Mutating a minibinder against a DUF3168 domain-containing protein

The target is a DUF3168 domain-containing protein from Pseudomonadota.

Target sequence: MSDPSLALQGAINLKLRADVTVLANRVYDRVPTAATFPYLEIGEFQALDDGAQCLDGFEVFVPLHIWTRPGDAPDPGQTEAKAIASAVHTSLHEADLTLSGAWQFLEIAWQSTRYLKDPDGHTGHAVLTFRALVAAA

Starting binder sequence: MSEAWIKRKQRNMLDLMKKVYARKRGEGVTAEDVAENHFIFSVQNGLPRDKAIEVTNKVIREVQ

Co-folded model of the target and the binder:
Amino acid sequence: MSDPSLALQGAINLKLRADVTVLANRVYDRVPTAATFPYLEIGEFQALDDGAQCLDGFEVFVPLHIWTRPGDAPDPGQTEAKAIASAVHTSLHEADLTLSGAWQFLEIAWQSTRYLKDPDGHTGHAVLTFRALVAAA
Amino acid sequence: MSEAWIKRKQRNMLDLMKKVYARKRGEGVTAEDVAENHFIFSVQNGLPRDKAIEVTNKVIREVQ
Repeated sequence: MSDPSLALQGAINLKLRADVTVLANRVYDRVPTAATFPYLEIGEFQALDDGAQCLDGFEVFVPLHIWTRPGDAPDPGQTEAKAIASAVHTSLHEADLTLSGAWQFLEIAWQSTRYLKDPDGHTGHAVLTFRALVAAA
Repeated sequence: MSEAWIKRKQRNMLDLMKKVYARKRGEGVTAEDVAENHFIFSVQNGLPRDKAIEVTNKVIREVQ
């Protein structure tokens, strides 16, 4: 039994690359060893069965990680991470995505954003979580 | 919830229900069965009841 995660990831990747231009297409499933900041890492999806009697529905939680390093200055703050998180929210919240194959996109919405600091004080980190509904067509 | 967002949810649900009916109609599943499950699912996922009714009626008319 397949789930919609691959199709959904592809649509999200394309949407973010198109809309969040500050990332310069640095939207990664697997972050390269020497990645340039800022970048976005697509986290581990969690797909949950959300079907009804005649519906093969899925609820998919989509974590997106923003990584920034705005310079070598100590304690640079979270301004860049917050700006990029706002752009990601604008791109995906209530977006209308098109999925490949046997999947029908239903909706996607922002759930939460959390801002974290690297212990060294140089790296900014935001985690956005989106909730999507998708069904087998 | 904006009017544009509601219309997109309605369109996506209508498309889904048409595809589900086309796939399952040979298995004894009626358009009314699909419409009823669609209505319940739509309301559970936040579509206003009157908008869910619109889609339900439309799917029944359009597949028959």

Every structure and binding outcome described here is computed, and none has been measured.

1. What is the expected affinity change when the starting binder takes W5F, R8M and F41L? Prediction: a large decrease. On the binder's first helix, Trp5 lies against target Glu94 and Glu107, while Arg8 hydrogen-bonds to the Glu94 backbone and meets target Asp96. On its second helix, Phe41 covers target Leu55 and Leu106. The candidate shrinks both aromatic side chains and removes a positive charge. It cannot be placed reliably on the target, and no single mutation can be blamed.

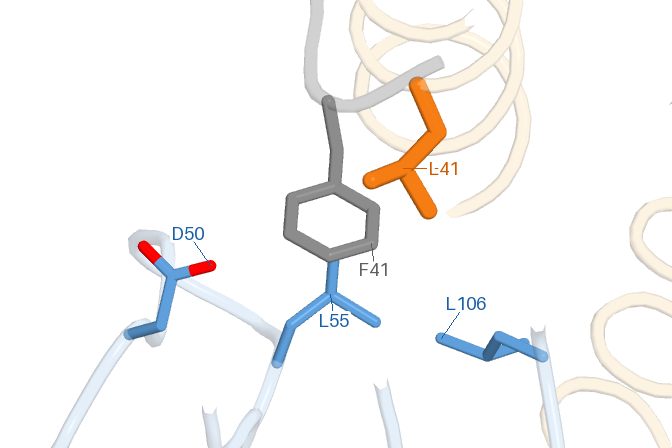
F41L is overlaid on the earlier pose near target Asp50, Leu55 and Leu106, with the old side chain gray, the new one orange and target residues blue. Dashes in these pictures mark polar contacts in a single prediction; the description keeps to bonds found in a majority of the models.

2. What is the expected binding outcome of W5N, N12M and K19T? Prediction: probably much diminished binding. Along the first helix, binder Asn12 contacts target Phe105 and Leu106 and hydrogen-bonds to the latter's backbone, while binder Lys19 bonds to target Gln104. Methionine lacks asparagine's amide, threonine lacks lysine's reach, and the Trp5 ring goes too. Any of these could matter, but the candidate's binding position is uncertain.

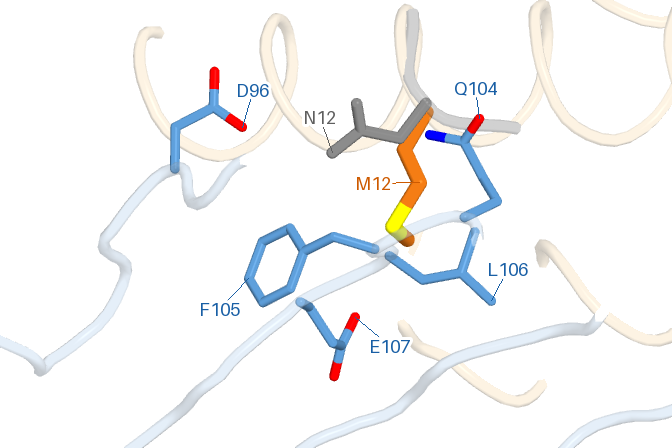
N12M is overlaid on the earlier pose beside target Asp96 and Gln104 through Glu107.

3. Can the candidate with L16Y and N45D out-bind the running best? Prediction: no, it falls far short. Binder Leu16, on the first helix, sits among target Gln104, Leu106, Ala135 and Ala137. Binder Asn45, on the second, hydrogen-bonds to target Arg131 and touches Leu133. Tyrosine may crowd the first site, or a carboxylate may be costly beside Leu133, though the modelled complex is too doubtful to decide.

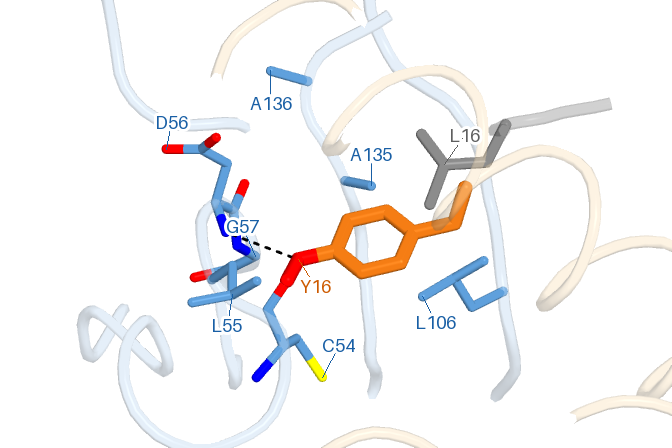
L16Y is shown with target Cys54 through Gly57, Leu106, Ala135 and Ala136.

4. Would one anticipate the R11H, M17V and N45Q candidate to bind less well than the running best? Prediction: yes, much weaker binding is anticipated. Arg11 on the binder's first helix forms a salt bridge with target Asp96, which a shorter, mostly neutral histidine is unlikely to keep. Glutamine lengthens the side chain that meets target Arg131, and binder Met17 has no lasting contact to lose. No dependable binding arrangement emerges to separate these effects.

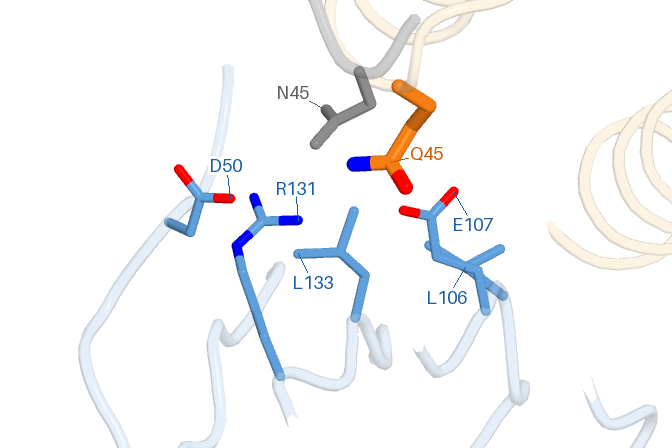
N45Q is overlaid on the earlier pose near target Asp50, Arg131 and Leu133.

5. What affinity change is expected from K9T, L16I and K19N? Prediction: a decrease. Binder Lys9 pairs with target Glu107, and binder Lys19 reaches target Gln104 and Ala137. Both become shorter and uncharged. Threonine and isoleucine also branch next to the backbone, which may make the first helix less stable. These remain inferences, since the candidate's placement is unreliable.

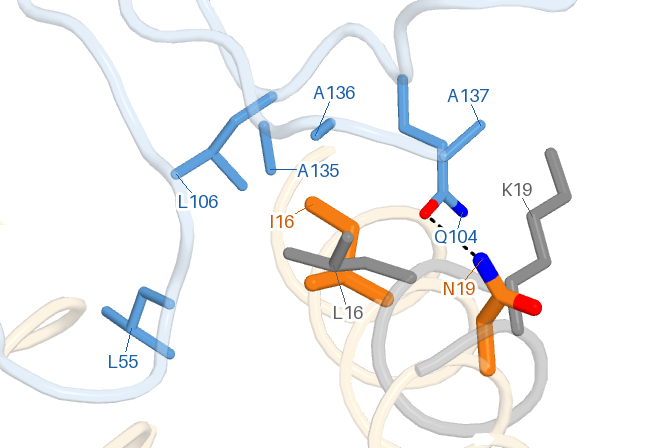
L16I and K19N appear with target Leu55, Gln104, Leu106 and Ala135 through Ala137.

6. What binding outcome is expected from N12L, L16V and N45W? Prediction: probably a severe loss of binding. The binder gives up the asparagines that hydrogen-bond to the target's Leu106 backbone and Arg131, and takes larger, more hydrophobic side chains in their place. Valine shortens the side chain facing target Ala135. Lost polar contacts or crowding by tryptophan could explain the result, but there is no trustworthy complex to check.

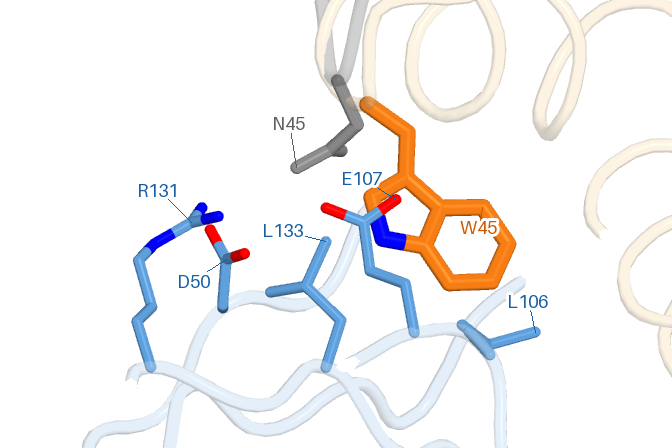
N45W is overlaid on the earlier pose among target Asp50, Leu106, Glu107, Arg131 and Leu133.

7. Can the Q44R candidate out-bind the running best? Prediction: no, it roughly ties. Gln44, on the binder's second helix, has no steady partner here. Arginine forms a salt bridge with target Asp50 and hydrogen-bonds to the loop backbone at Asp50 and Gly51. The cost of taking water away from these charges may offset the new bonds. The starting design remains the running best.

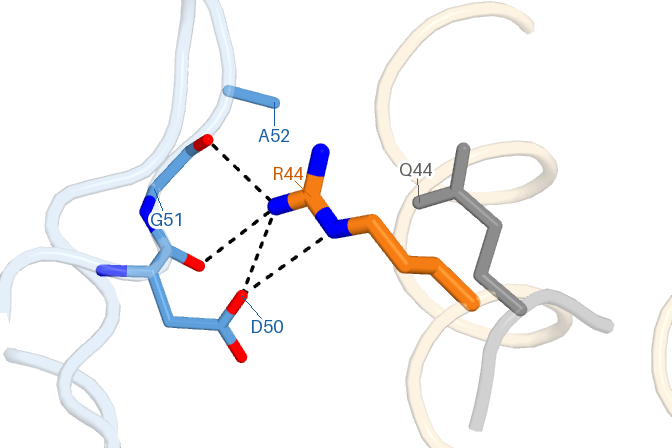
Q44R is shown beside target Asp50, Gly51 and Ala52.

8. Would one anticipate weaker binding with K9Y and N37S? Prediction: no, one would anticipate much better binding. Binder position 9 trades its salt bridge with target Glu107 for a tyrosine ring against target Leu106. On the second helix, Asn37 only grazes target Cys54, whereas Ser37 hydrogen-bonds to the target's Gln53 backbone. Elsewhere, binder Phe41 reaches target Leu133, and binder Asn12 loses its backbone bond. Covering a hydrophobic strand residue and fitting the loop more closely could both help. Both mutations carry forward.

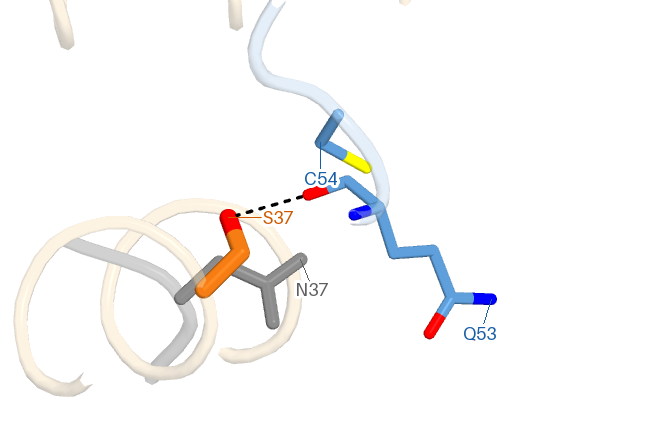
N37S is shown beside target Gln53 and Cys54.

9. What is the expected affinity change for R11M and D15R? Prediction: a decrease. Binder Met11 just brushes target Asp96, where arginine makes a salt bridge. One helical turn along, position 15 stays at the fringe of target Gln104 with either side chain. The lost bridge is the likelier cause, although the charge reversal at 15 is not tested separately.

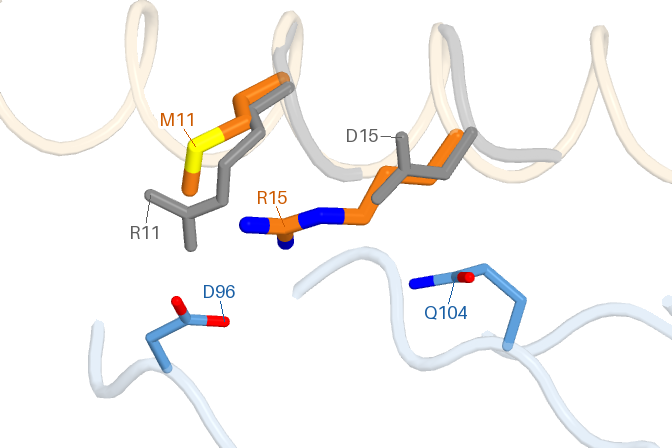
R11M and D15R appear with target Asp96 and Gln104.

10. What is the expected binding outcome of H38M? Prediction: probably greatly improved binding. Both side chains rest against target Leu55 from the binder's second helix. With methionine, binder Leu16 also reaches Leu55 and binder Asn12 bonds to the target backbone at Phe105 and Leu106, while some contacts lapse, including the bond from binder Ser37. Removing a polar ring from beside a hydrophobic leucine may let the interface settle better. This candidate becomes the running best.

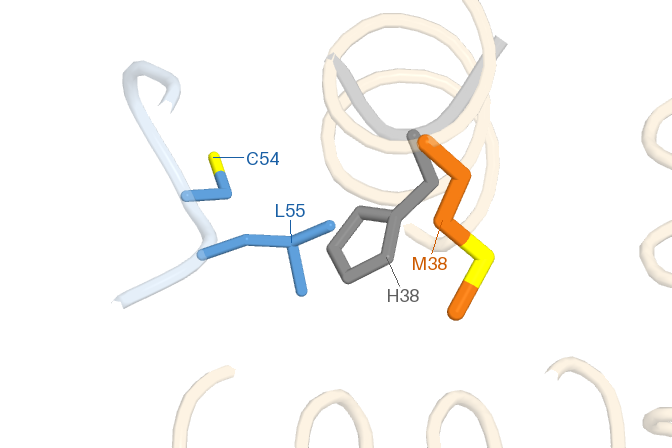
H38M is shown with target Cys54 and Leu55.

11. Can the candidate with W5A, M17H and Q44R out-bind the running best? Prediction: yes, it can. Binder Ala5 still touches target Glu94 but gives up target Glu107, which binder Met1 now meets. Position 17 stays clear of the target. Binder Gln44 by now hydrogen-bonds to target Asp50 and Gly51, and arginine keeps the backbone bonds while adding a salt bridge and close contact with Asp50. Because Q44R alone ties in an earlier background, it cannot simply take the credit. All three mutations carry forward.

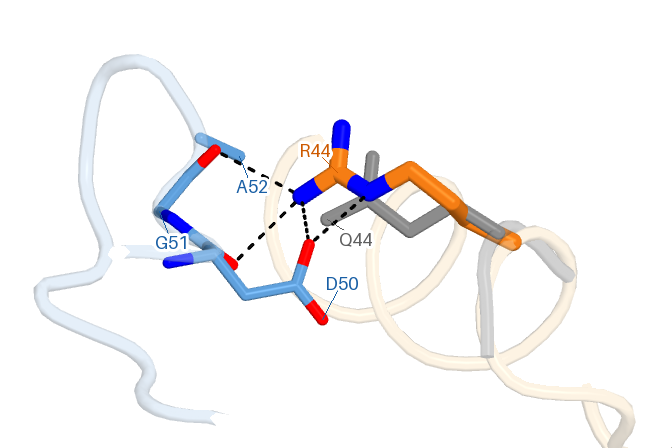
Q44R appears with the target loop residues Asp50, Gly51 and Ala52.

12. Would one anticipate the Y9R, S37A and R44K candidate to bind less well? Prediction: yes, far weaker binding is anticipated. Binder Arg9 still touches target Leu106 and restores a salt bridge with Glu107. However, binder Ala37 lacks the hydroxyl that now bonds to the target's Cys54 backbone, and binder Lys44 keeps the bridge to target Asp50 but loses arginine's backbone bonds. A looser hold on this loop may outweigh the added charge pair, and losing tyrosine may also contribute.

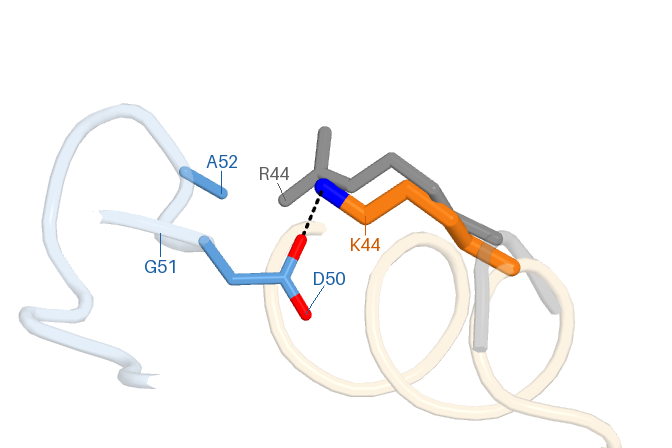
R44K is shown beside target Asp50, Gly51 and Ala52.

13. What affinity change is expected from D15E and D33Q? Prediction: none to speak of. Binder position 15 skims target Gln104 before and after, and position 33, on the second helix, does the same at target Cys54. Both seem too peripheral for these modest changes to matter, and neither mutation is kept here.

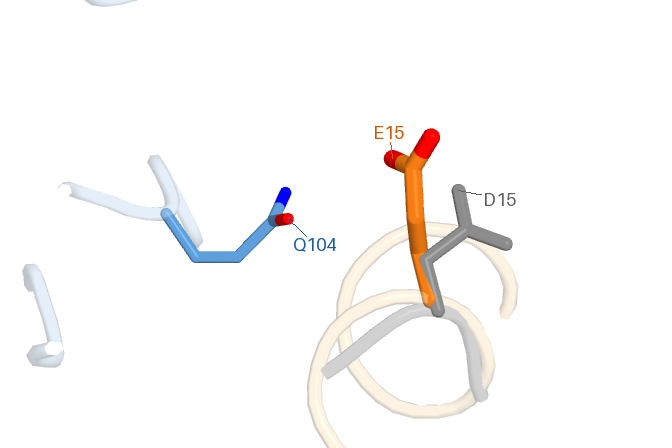
D15E is shown near target Gln104.

14. What is the expected binding outcome of D15E alone? Prediction: probably unchanged binding. Glutamate keeps the negative charge and adds a methylene group, yet still hardly reaches target Gln104. This suggests that the previous tie hides no large opposing effects. The running best stays the same.

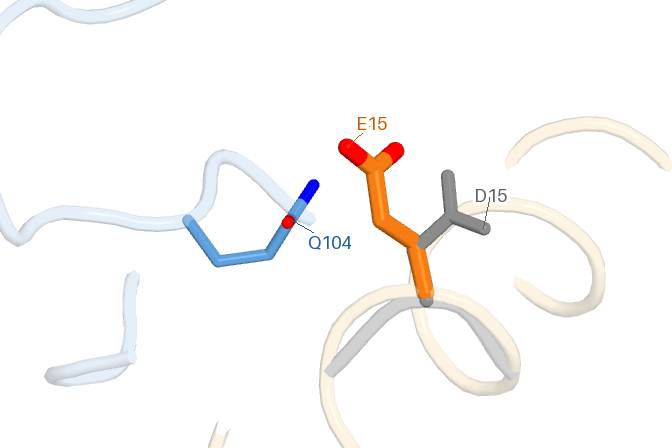
The old and new side chains of D15E appear beside target Gln104.

15. Can D15E together with H17M and M38A out-bind the running best? Prediction: yes, it can. Binder Glu15 remains marginal, the restored Met17 makes no steady contact, and position 38 only brushes target Leu55 as either methionine or alanine. Binder Leu16 regains target Leu106, while binder Asn12 loses its bond to the target's Phe105 backbone. These contacts do not clearly explain the gain. Tolerance of alanine does suggest that H38M helps mainly by removing histidine. All three mutations carry forward.

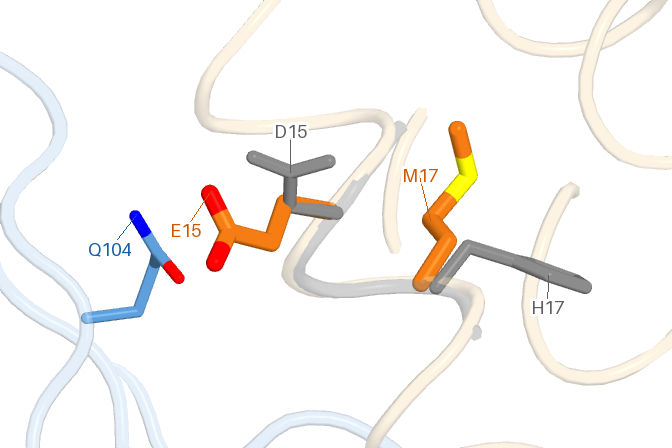
D15E and H17M are shown with target Gln104.

16. Would one anticipate weaker binding with R8P, N12I and E15R? Prediction: yes, much weaker binding is anticipated. Binder Pro8 loses arginine's hold on target Glu94 and Asp96. Binder Ile12 lies against target Gln104 and Leu106 but cannot keep asparagine's current hydrogen bond to Asp96, and Arg15 stays peripheral. The binder's Arg11 salt bridge also disappears, and its Tyr9 and Leu16 leave target Leu106. Such widespread losses would fit proline distorting the first helix, though that mutation is not isolated.

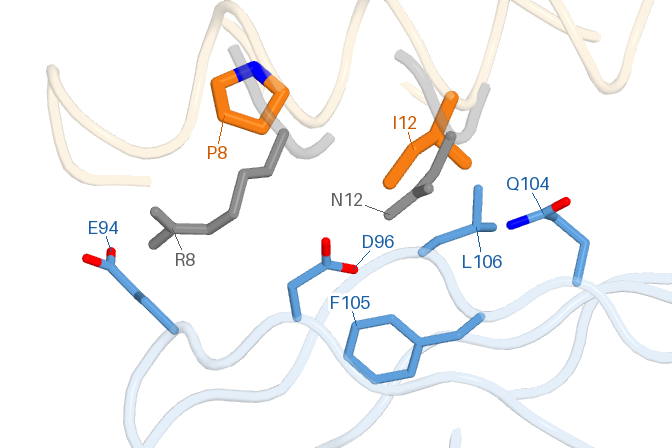
N12I and R8P appear with target Glu94, Asp96 and Gln104 through Leu106.

17. What is the expected affinity change for L16G? Prediction: none to speak of. Binder Leu16 contacts target Leu55, Gln104, Leu106, Ala135 and Ala137, whereas glycine merely grazes Gln104. Neighbors appear to compensate: binder Met13 and Met17 reach target Leu55, and the backbone of binder Asn12 bonds to Gln104. A well-connected side chain can therefore be dispensable, which cautions against blaming position 16 for the earlier combined losses. The running best keeps leucine.

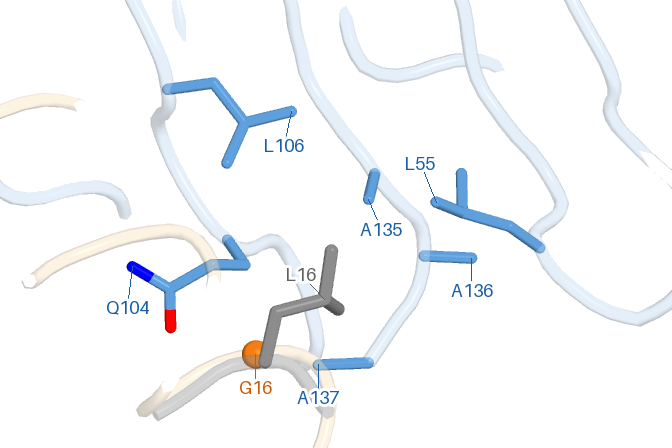
L16G is shown with target Leu55, Gln104, Leu106 and Ala135 through Ala137.

The best design overall is candidate 15, which is predicted to bind far better than the start and has a confidently modelled interface. It differs from the start by W5A, K9Y, D15E, N37S, H38A and Q44R.

Final binder sequence: MSEAAIKRYQRNMLELMKKVYARKRGEGVTAEDVAESAFIFSVRNGLPRDKAIEVTNKVIREVQ

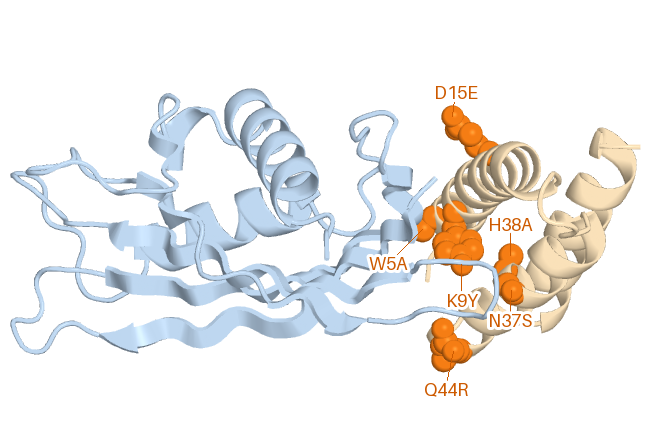
The final complex shows the target in pale blue and the binder in pale orange, with side chains that differ from the start as orange spheres.

The predictions favor a binder that covers the target's Leu55, Leu106 and Leu133 with aromatic or aliphatic side chains. Here these are Tyr9, Met13, Leu16 and Phe41, although Leu16 can give way to glycine at little predicted cost. At binder position 38, beside target Leu55, they favor nonpolar methionine or alanine over histidine. Position 5 needs no large ring in this setting, and position 15 accepts either acidic residue.

Around that hydrophobic center, the predictions favor hydrogen-bond donors and positive charges. Binder Arg8, Arg11 and Asn12 meet the target's acidic Glu94 and Asp96, while binder Lys19 and Arg23 reach target Gln104 and Ala137. On the second helix, Ser37 and Arg44 hold the backbone of the target loop from Asp50 to Cys54, and Asn45 bonds to target Asp50 and Arg131.

The predictions disfavor candidates that put proline in the first helix, remove the charge at 11, replace the asparagines at 12 or 45, or give up the bonds to the loop backbone. Those warnings come from combined mutations, so each is less certain for an individual residue than for the group.